# Designing a nanobody against a Cupin_2 domain-containing protein

The target is a Cupin_2 domain-containing protein from Hyphomicrobiales.

Target sequence: MPQFGRDDPSYDIADLRDYDLPPEAPALAQGLFRFNGINLRHCVIENGATDWLRHVDSDALFQVLDGELLVDLRLPDDAGIRNIVVKAGQVISIHAGVEHRTYSHGRAVLLVMDALAA

Starting nanobody, numbered sequentially along its chain: QVQLQESGGGLVQAGGSLRLSCAASGNINEDFLLGWYRQAPGKEREFVAGILSNIEAYADSVKGRFTISRDNAKNTVYLQMNSLKPEDTAVYYCAAIDTFTREIYWGQGTQVTVSS

The two are predicted to dock like this:
């Protein structure tokens, strides 16, 4: 019988074409849901850059779903800023502690996955 | 439901430092981004810095000069502001943002004035 939780939906769904973030909220503020300790966030970047981010003790993974993502990495030891292009269909893993900023010259749609502290 | 109490603003000479504090209370948890905004006269309120769990975020204009930190035991967020410039003059607001509902809670603001 389907009464043992099969009638209770146990899923989350989000349409990544919908981006509903108040104008004052930073892109970091758009959470979708958690999955096994991973925070899944949605970000749409249009003709601009995000704030500088640093994940203190976890890696961050950016998956580009649409458009092109430009990533600035601030290199250690004052070695400057590295610029990386991540195209739709690609992912980039940015390691813990690496300061980074993402931007797009047009529109980029991404998923961001990172661990929250326990 | 979420209450924010700011302290630490004041008058300081250019090149100087200030430390802002914001105590958060109420129905708040690890899914809230705690941070700072500022509003200079005649300008829109802008994001300055925030912390969500172990993730720090900084506006480009303050990166390298300001440092955000959090004391989880006191549920208090701090903004250490170094190498202050006259253009940092603004009312600084503490904010808490529920990252799933996107609701924003605001403090009353504290004035920071940087003289040349």
């Amino acid at each position: 019988m389907p009464q043992f939780g099969r009638d209770d939906p146990s899923y989350d769904i989000a349409d990544l074409r919908d981006y509903d973030l108040p104008p004052e909220a930073p892109a970091l503020a758009q959470g979708l849901f958690r999955f096994n300790g991973i925070n899944l966030r949605h970000c749409v970047i249009e003709n601009g850059a995000t704030d500088w981010l640093r994940h203190v003790d976890s890696d961050a993974l950016f998956q580009v779903l649409d458009g092109e993502l430009l990533v600035d990495l601030r290199l250690p030891d004052d070695a400057g800023i590295r610029n990386i292009v991540v195209k739709a269909g690609q992912v980039i893993s940015i390691h813990a502690g690496v300061e980074h900023r993402t931007y797009s010259h047009g529109r980029a749609v991404l998923l961001v996955m990172d661990a929250l502290a326990a | 439901q979420v209450q924010l109490q700011e302290s630490g603003g004041g008058l300081v000479q250019a090149g100087g430092s200030l430390r802002l504090s914001c105590a958060a209370s109420g129905n708040i948890n690890e899914d809230f981004l705690l941070g700072w905004y500022r509003q200079a006269p005649g300008k829109e309120r802008e994001f300055v810095a925030g912390i969500l769990s172990n993730i720090e975020a900084y506006a480009d204009s303050v990166k390298g000069r300001f440092t955000i930190s959090r004391d989880n035991a006191k549920n208090t967020v701090y903004l250490q502001m170094n190498s202050l410039k006259p253009e940092d003059t603004a009312v600084y607001y503490c904010a808490a943002i529920d990252t799933f509902t996107r609701e924003i809670y605001w403090g009353q603001g504290t004035q920071v004035t940087v003289s040349s």

The complexes described here are computer models, and every binding outcome is a prediction drawn from them, not a measurement.

## CDR1 and CDR2

Is binding preserved, improved or reduced following L33F in the binder's CDR1? Reduced, the model predicts. The leucine rests against L28, in a loop of the target. Phenylalanine meets the target's P26 instead, and the binder's D60 and K63 stop leaning on the target's W52. Both side chains are hydrophobic, so the difficulty is probably the shape of the ring. The starting design stays.

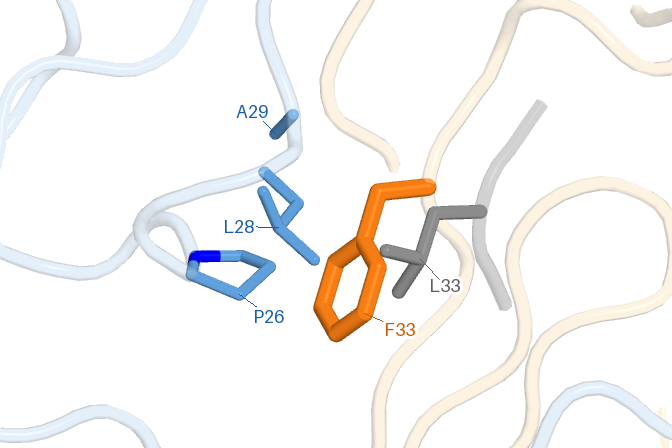
L33F is shown beside the target's P26, L28 and A29, with the old side chain gray, the new one orange and target residues blue. In every panel, a dashed line is a polar contact in that particular model; some don't hold up in repeat predictions, and the text doesn't count them.

Does Y58W, in CDR2, weaken binding? No, it is predicted to strengthen it. The tyrosine's only steady contact is a backbone hydrogen bond to the target's W52. Tryptophan keeps that bond and also lies against the target's W52, L53, R54 and E99. The broader ring seems to cover enough strand surface to outweigh the loss of a salt bridge from binder K63 to target E99. This mutant becomes the best design so far.

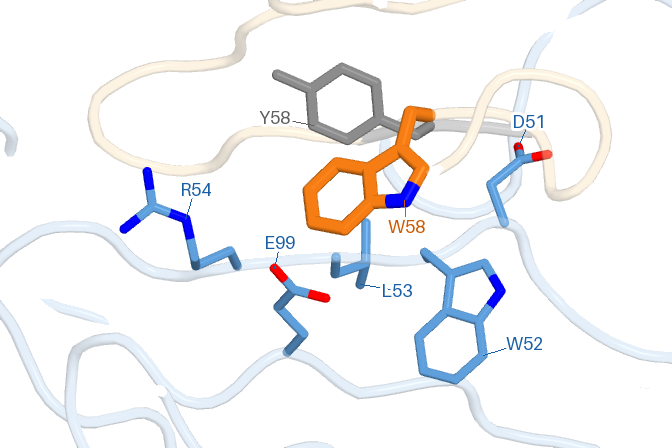
Y58W is shown with the target's W52, L53, R54 and E99.

Is the I55S mutant, also altered in CDR2, going to bind worse? Yes, far worse by prediction. The isoleucine touches both L28 in the target's loop and H55 on its strand, whereas serine reaches only H55. A small polar side chain probably leaves this space underfilled, so I55 stays.

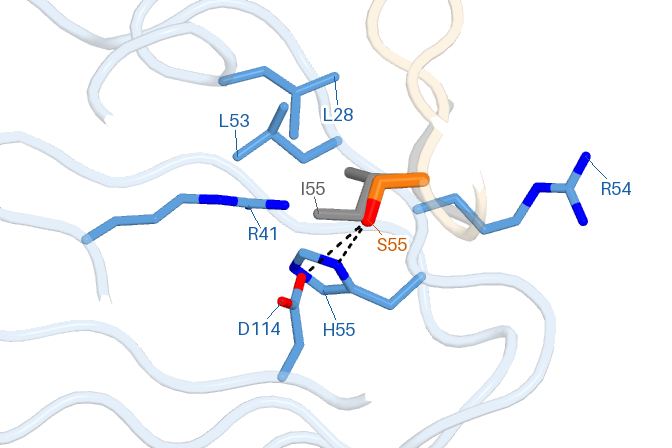
I55S is shown with the target's L28, L53 and H55.

A quick check on I55L: gain, loss or wash? A predicted loss. Leucine has the same atoms as isoleucine but branches one carbon farther out. It keeps the target's H55 and trades L28 for L53, while the binder's L52 also loses L28. Matching size and hydrophobicity is apparently not enough, and the substitution is dropped.

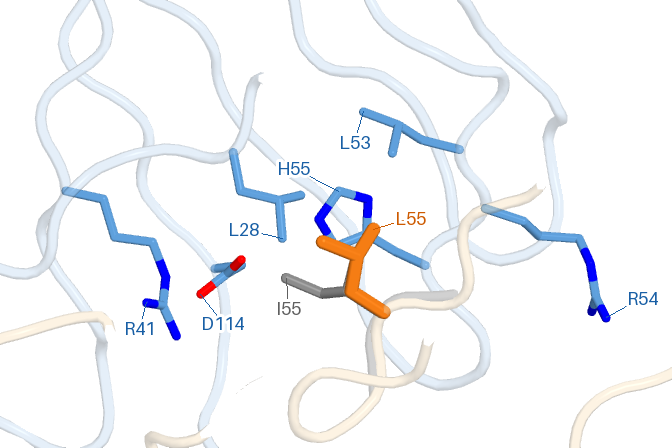
I55L is shown among the target's L28, L53, R54 and H55.

## CDR3 and the target loop around G31

Does T99V, in CDR3, strengthen or weaken the complex? It strengthens the modeled complex. Threonine and valine both touch the target's A29 and form a backbone hydrogen bond with its G31. The substitution replaces a hydroxyl with a methyl in nearly the same shape, which plausibly suits a nonpolar neighbor like A29. Elsewhere, binder R45 gains a salt bridge to target E24, and binder S53 and I55 meet target L116. The best design so far now carries Y58W+T99V.

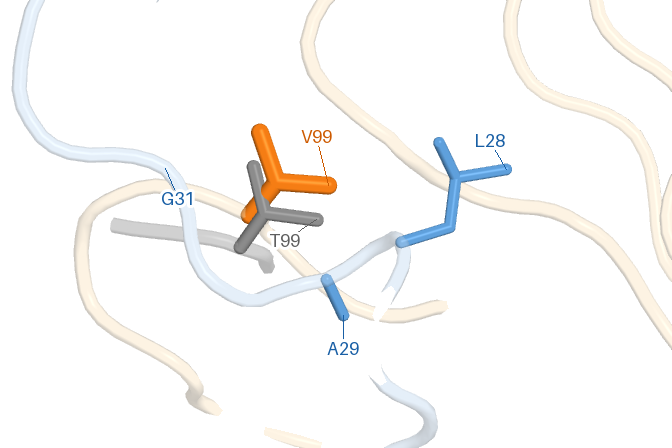
T99V is shown with the target's L28, A29 and G31.

Gain, loss or no change from R102L, farther along CDR3? The prediction is a loss. Arginine lies along the target's P22 and Q30 and donates a hydrogen bond to the backbone of its G31. Leucine keeps both neighbors and adds the target's L21, but its side chain cannot form hydrogen bonds. The extra hydrophobic contact seems a poor exchange, so R102 is kept.

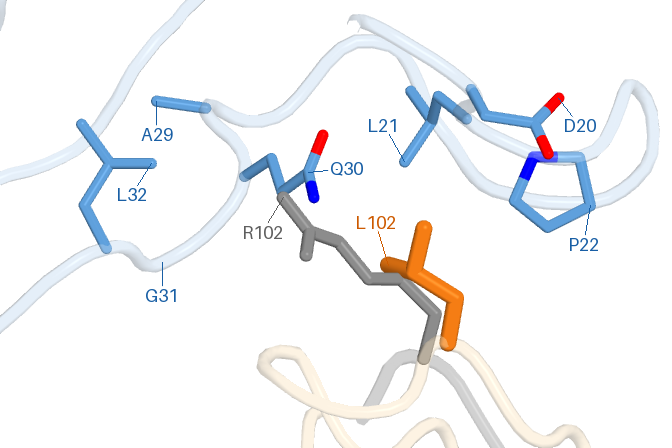
R102L is shown with the target's L21, P22, Q30 and G31.

What happens to binding with L52Y+V99P+F100V, spanning CDR2 and CDR3: is it preserved, improved or reduced? Greatly reduced, in the model. Tyrosine at 52 gives up the target's L28 for a hydrogen bond to N39 and contact with R41. Proline at 99 keeps the backbone bond to G31 but loses A29. The binder's F100 covers the target from G31 to R34, whereas valine only grazes Q30. Each position gives up nonpolar contact, so none can be blamed alone, and all three substitutions are discarded.

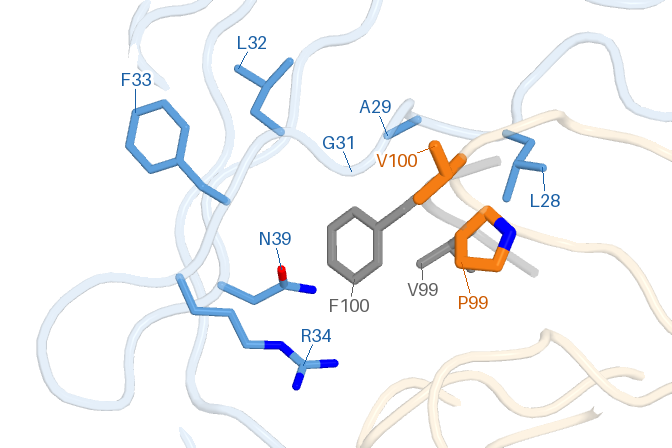
V99P and F100V are shown with the target's A29, G31, L32, F33 and R34.

Does V99L alone weaken binding? Yes, the predicted drop is large. Valine holds the target's A29 and the backbone bond to G31. Leucine loses that bond and merely brushes the loop from L28 to G31, while binder F100 loses target R34. One more carbon probably keeps the two backbones from approaching closely, so V99 remains.

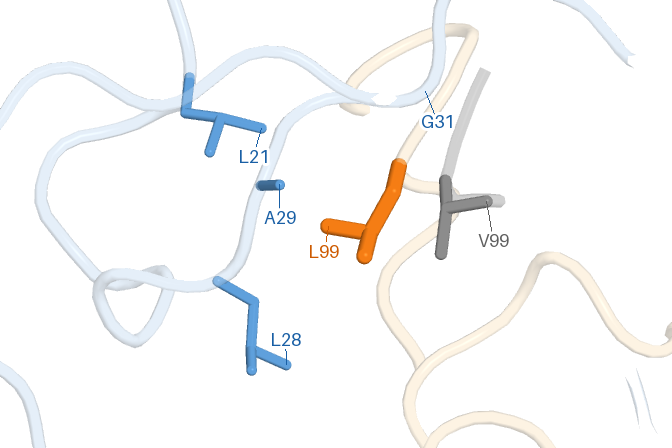
V99L is shown with the target's L21, L28, A29 and G31.

## Along CDR2

Will the L52M mutant bind the target worse? Yes, much worse, the model says. The binder's L52 sits against the target's L28, but methionine only skims L28 and R41. Nearby, binder I55 loses the target's D114 and L116, and binder S53 loses L116 too. A flexible, unbranched chain may support this cluster less well than leucine, and it is not kept.

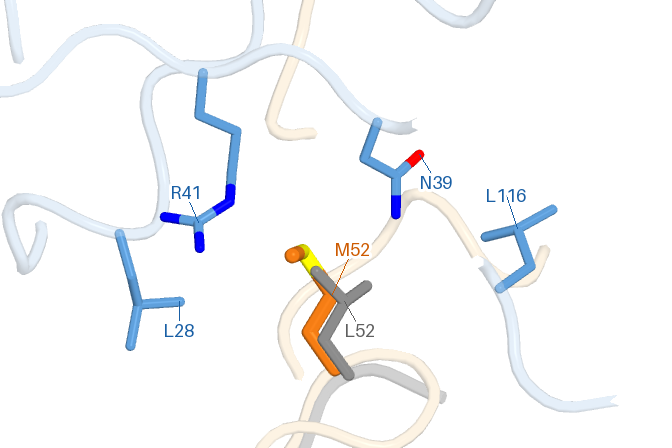
L52M is shown with the target's L28, N39, R41 and L116.

And L52A: gain, loss or wash? A large predicted loss. Alanine still touches the target's L28, so the direct contact does not explain the result. Once again, though, binder I55 loses the target's D114 and L116. Taken with methionine, this suggests that leucine's bulk and shape help position its neighbors. L52 stays.

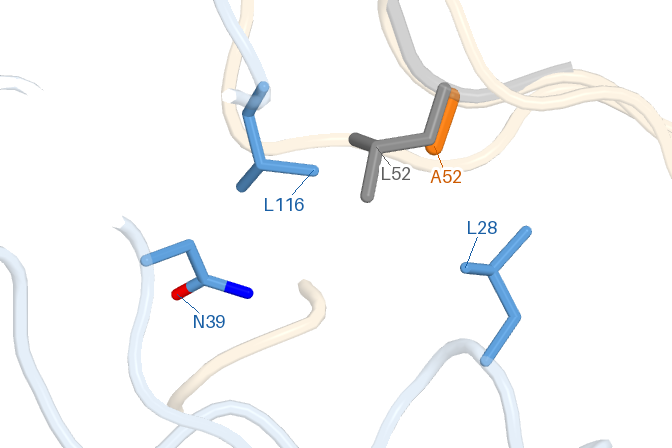
L52A is shown with the target's L28, N39 and L116.

Does W58L strengthen or weaken the complex? It is predicted to weaken it. The backbone hydrogen bond to the target's W52 survives, but tryptophan's side-chain contacts with W52, L53, R54 and E99 all disappear. Leucine thus resembles the original tyrosine, supporting the idea that this site rewards a broad ring. Tryptophan is retained.

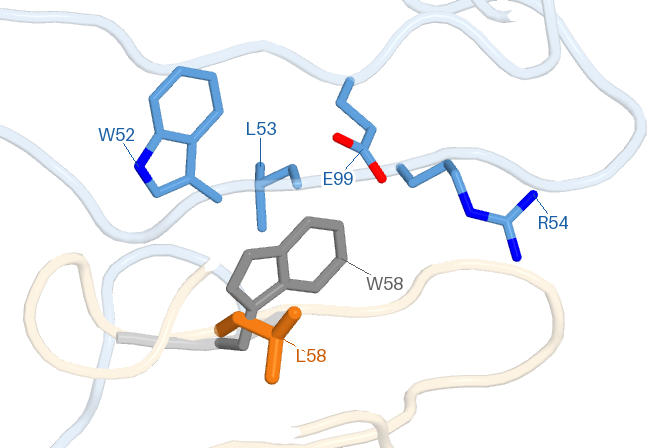
W58L is shown with the target's W52, L53, R54 and E99.

Next door, does A59G bring a gain, a loss or no change? A computed loss. Alanine and glycine both make only glancing contact with the target's D51, so direct contacts say little, although binder D60 stops resting against target W52. Glycine may loosen the backbone next to W58, but that is conjecture. A59 is kept.

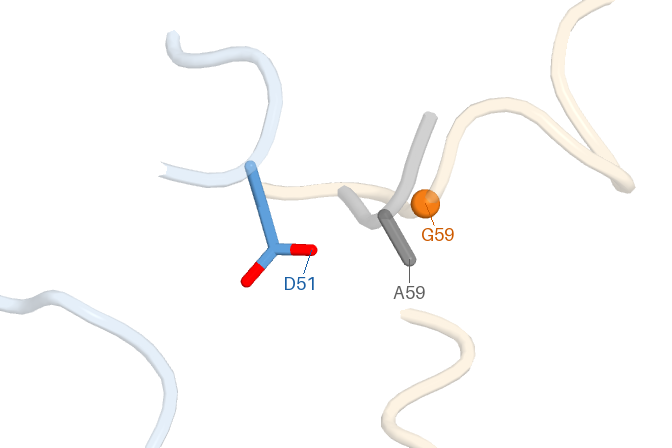
A59G is shown beside the target's D51.

## Facing the target loop around P26

Does L33T, in CDR1, preserve, improve or reduce binding? It sharply reduces predicted binding. Like leucine, threonine touches the target's L28, and it even adds a hydrogen bond to that residue's backbone. However, binder R45 loses its salt bridge to target E24, and binder F100 loses target R34. With both a larger and a smaller replacement faring worse, leucine's fit seems to matter more than an added polar bond. L33 remains.

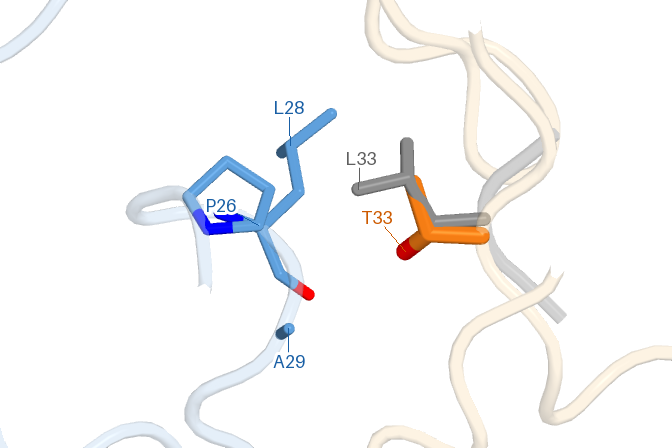
L33T is shown with the target's P26, L28 and A29.

Does I97F, in CDR3, weaken binding? Yes, according to the model. Isoleucine contacts the target's P26 and A29, while phenylalanine keeps P26 and exchanges A29 for P22 and A25. Meanwhile binder I55 loses the target's L28, D114 and L116. The ring may shift the binder enough to cost contacts in CDR2, and it is not carried forward.

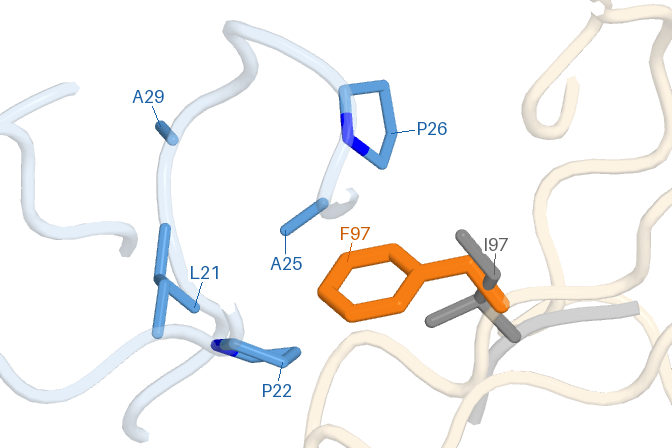
I97F is shown with the target's P22, A25, P26 and A29.

## The CDR2 turn

With V99 now in place, is an I55L mutant going to bind worse? Yes, and by a wide predicted margin. In this background isoleucine reaches the target's L28, H55, D114 and L116. Leucine keeps the first two and adds L53, but loses D114 and L116, and binder N54 loses its hydrogen bond to target D57. Since L28 is retained this time, that contact alone cannot explain the preference for isoleucine, which stays.

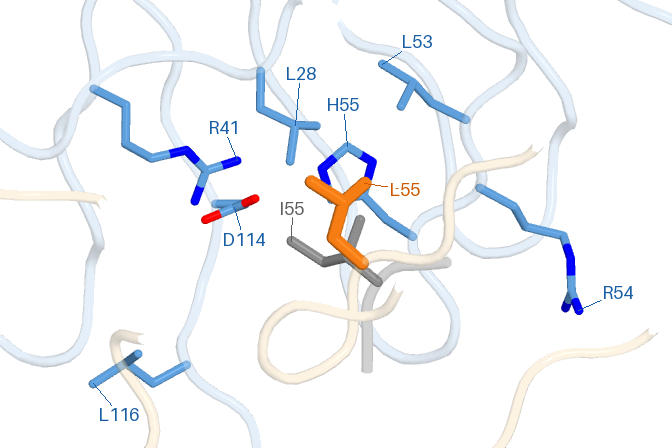
I55L is shown with the target's L28, L53, H55, D114 and L116.

What about I55F: gain, loss or wash? A heavy loss is predicted. Phenylalanine touches the target's L53 and H55 but gives up L28, D114 and L116. Farther away, framework residues Y37 and R45 both let go of the target's E24. Smaller, larger and differently branched side chains have all fared worse, suggesting a space closely matched to isoleucine. I55 is retained.

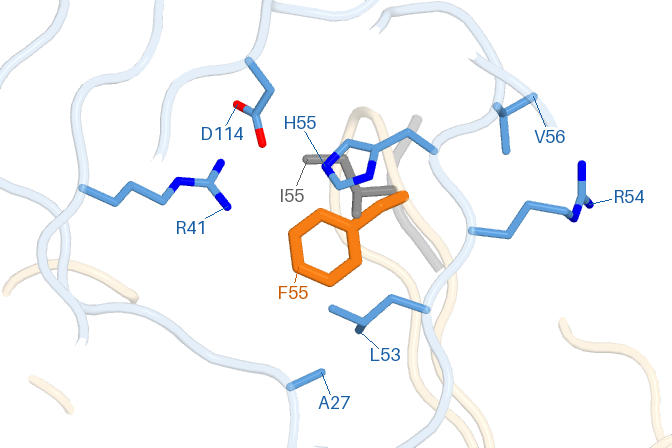
I55F is shown with the target's L53, R54, H55 and D114.

Does N54A strengthen or weaken the complex? It weakens it, in the prediction. The binder's asparagine forms hydrogen bonds with the target's D57 and S58 and touches A117. Alanine keeps only the backbone bond to the target's V56. This polar loop probably needs a partner such as an amide, which can both donate and accept hydrogen bonds, so N54 stays.

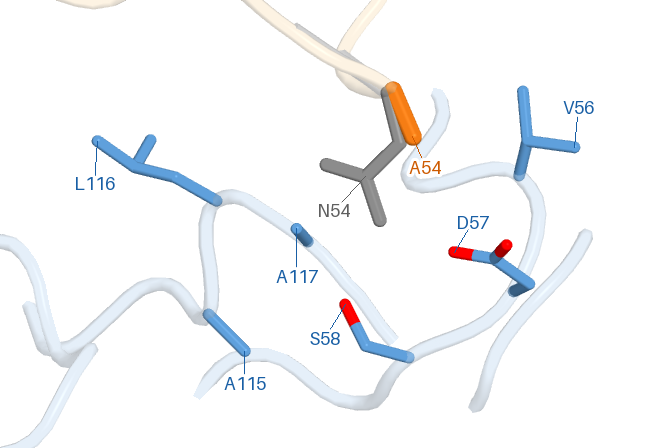
N54A is shown with the target's V56, D57, S58 and A117.

## CDR1 and CDR3 together

Gain, loss or no change from E30I+F32I+R102Y? A predicted gain. In CDR1, isoleucine at 30 exchanges a salt bridge with the target's R34 for hydrophobic contact with L116, while the binder's D31 still pairs with R34. Position 32 has no steady target contact before or after.

In CDR3, tyrosine at 102 keeps arginine's contacts with the target's P22 and Q30 and adds A29. Unlike leucine, it also preserves the hydrogen bond to the G31 backbone. That is an appealing explanation, but the substitutions arrive together and none can take the credit alone. All three are carried forward.

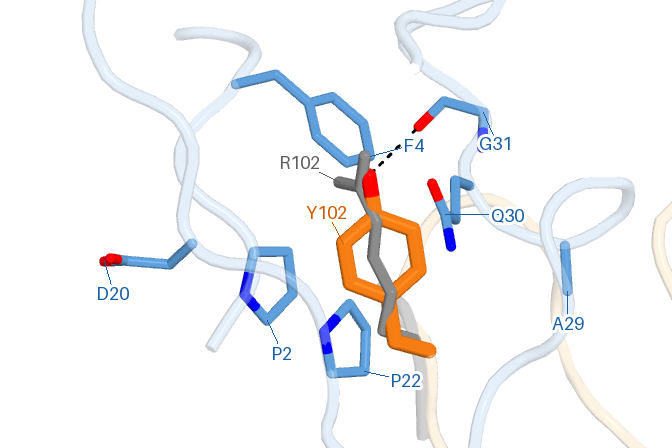
R102Y is shown with the target's P22, A29, Q30 and G31.

## What the target asks of a binder

The best design overall carries E30I+F32I+Y58W+T99V+R102Y. It is predicted to bind far better than the starting nanobody, and its interface is modeled with confidence.

Final sequence: QVQLQESGGGLVQAGGSLRLSCAASGNINIDILLGWYRQAPGKEREFVAGILSNIEAWADSVKGRFTISRDNAKNTVYLQMNSLKPEDTAVYYCAAIDVFTYEIYWGQGTQVTVSS

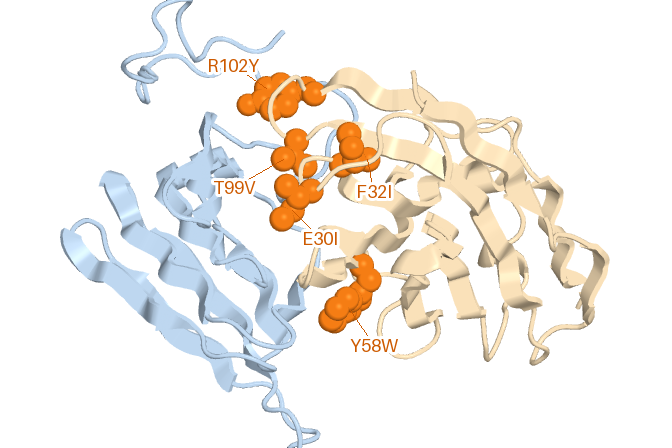
The final complex is shown with the target pale blue, the binder pale orange and the side chains that differ from the start as orange spheres.

Around the target's L28, the predictions favor closely fitting aliphatic side chains: leucine at binder positions 33 and 52, and isoleucine at 55. Along the target's strand and loop from W52 to S58, they favor backbone hydrogen bonds from CDR2, a broad tryptophan at 58, alanine over glycine at 59, and a hydrogen-bonding asparagine at 54.

In CDR3, they favor isoleucine at 97 and a compact, nonpolar valine at 99 that lets the backbone pair with the target's G31. Position 102 appears to need both nonpolar surface and a hydrogen bond donor. Binder F100 covers the target's G31 to R34, though it is never varied alone. Salt bridges from binder D31, R45, E56 and D60 to target R34, E24, R54 and R101, respectively, complete the modeled interface, but their individual value is untested.

The predictions argue against aromatic rings at 33, 55 and 97, shrinking 33, 52, 55 or 58, lengthening 99, and removing the hydrogen-bonding groups at 54 and 102. They also warn against treating hydrophobic residues as interchangeable, since even moving a single branch at position 55 lowers predicted binding.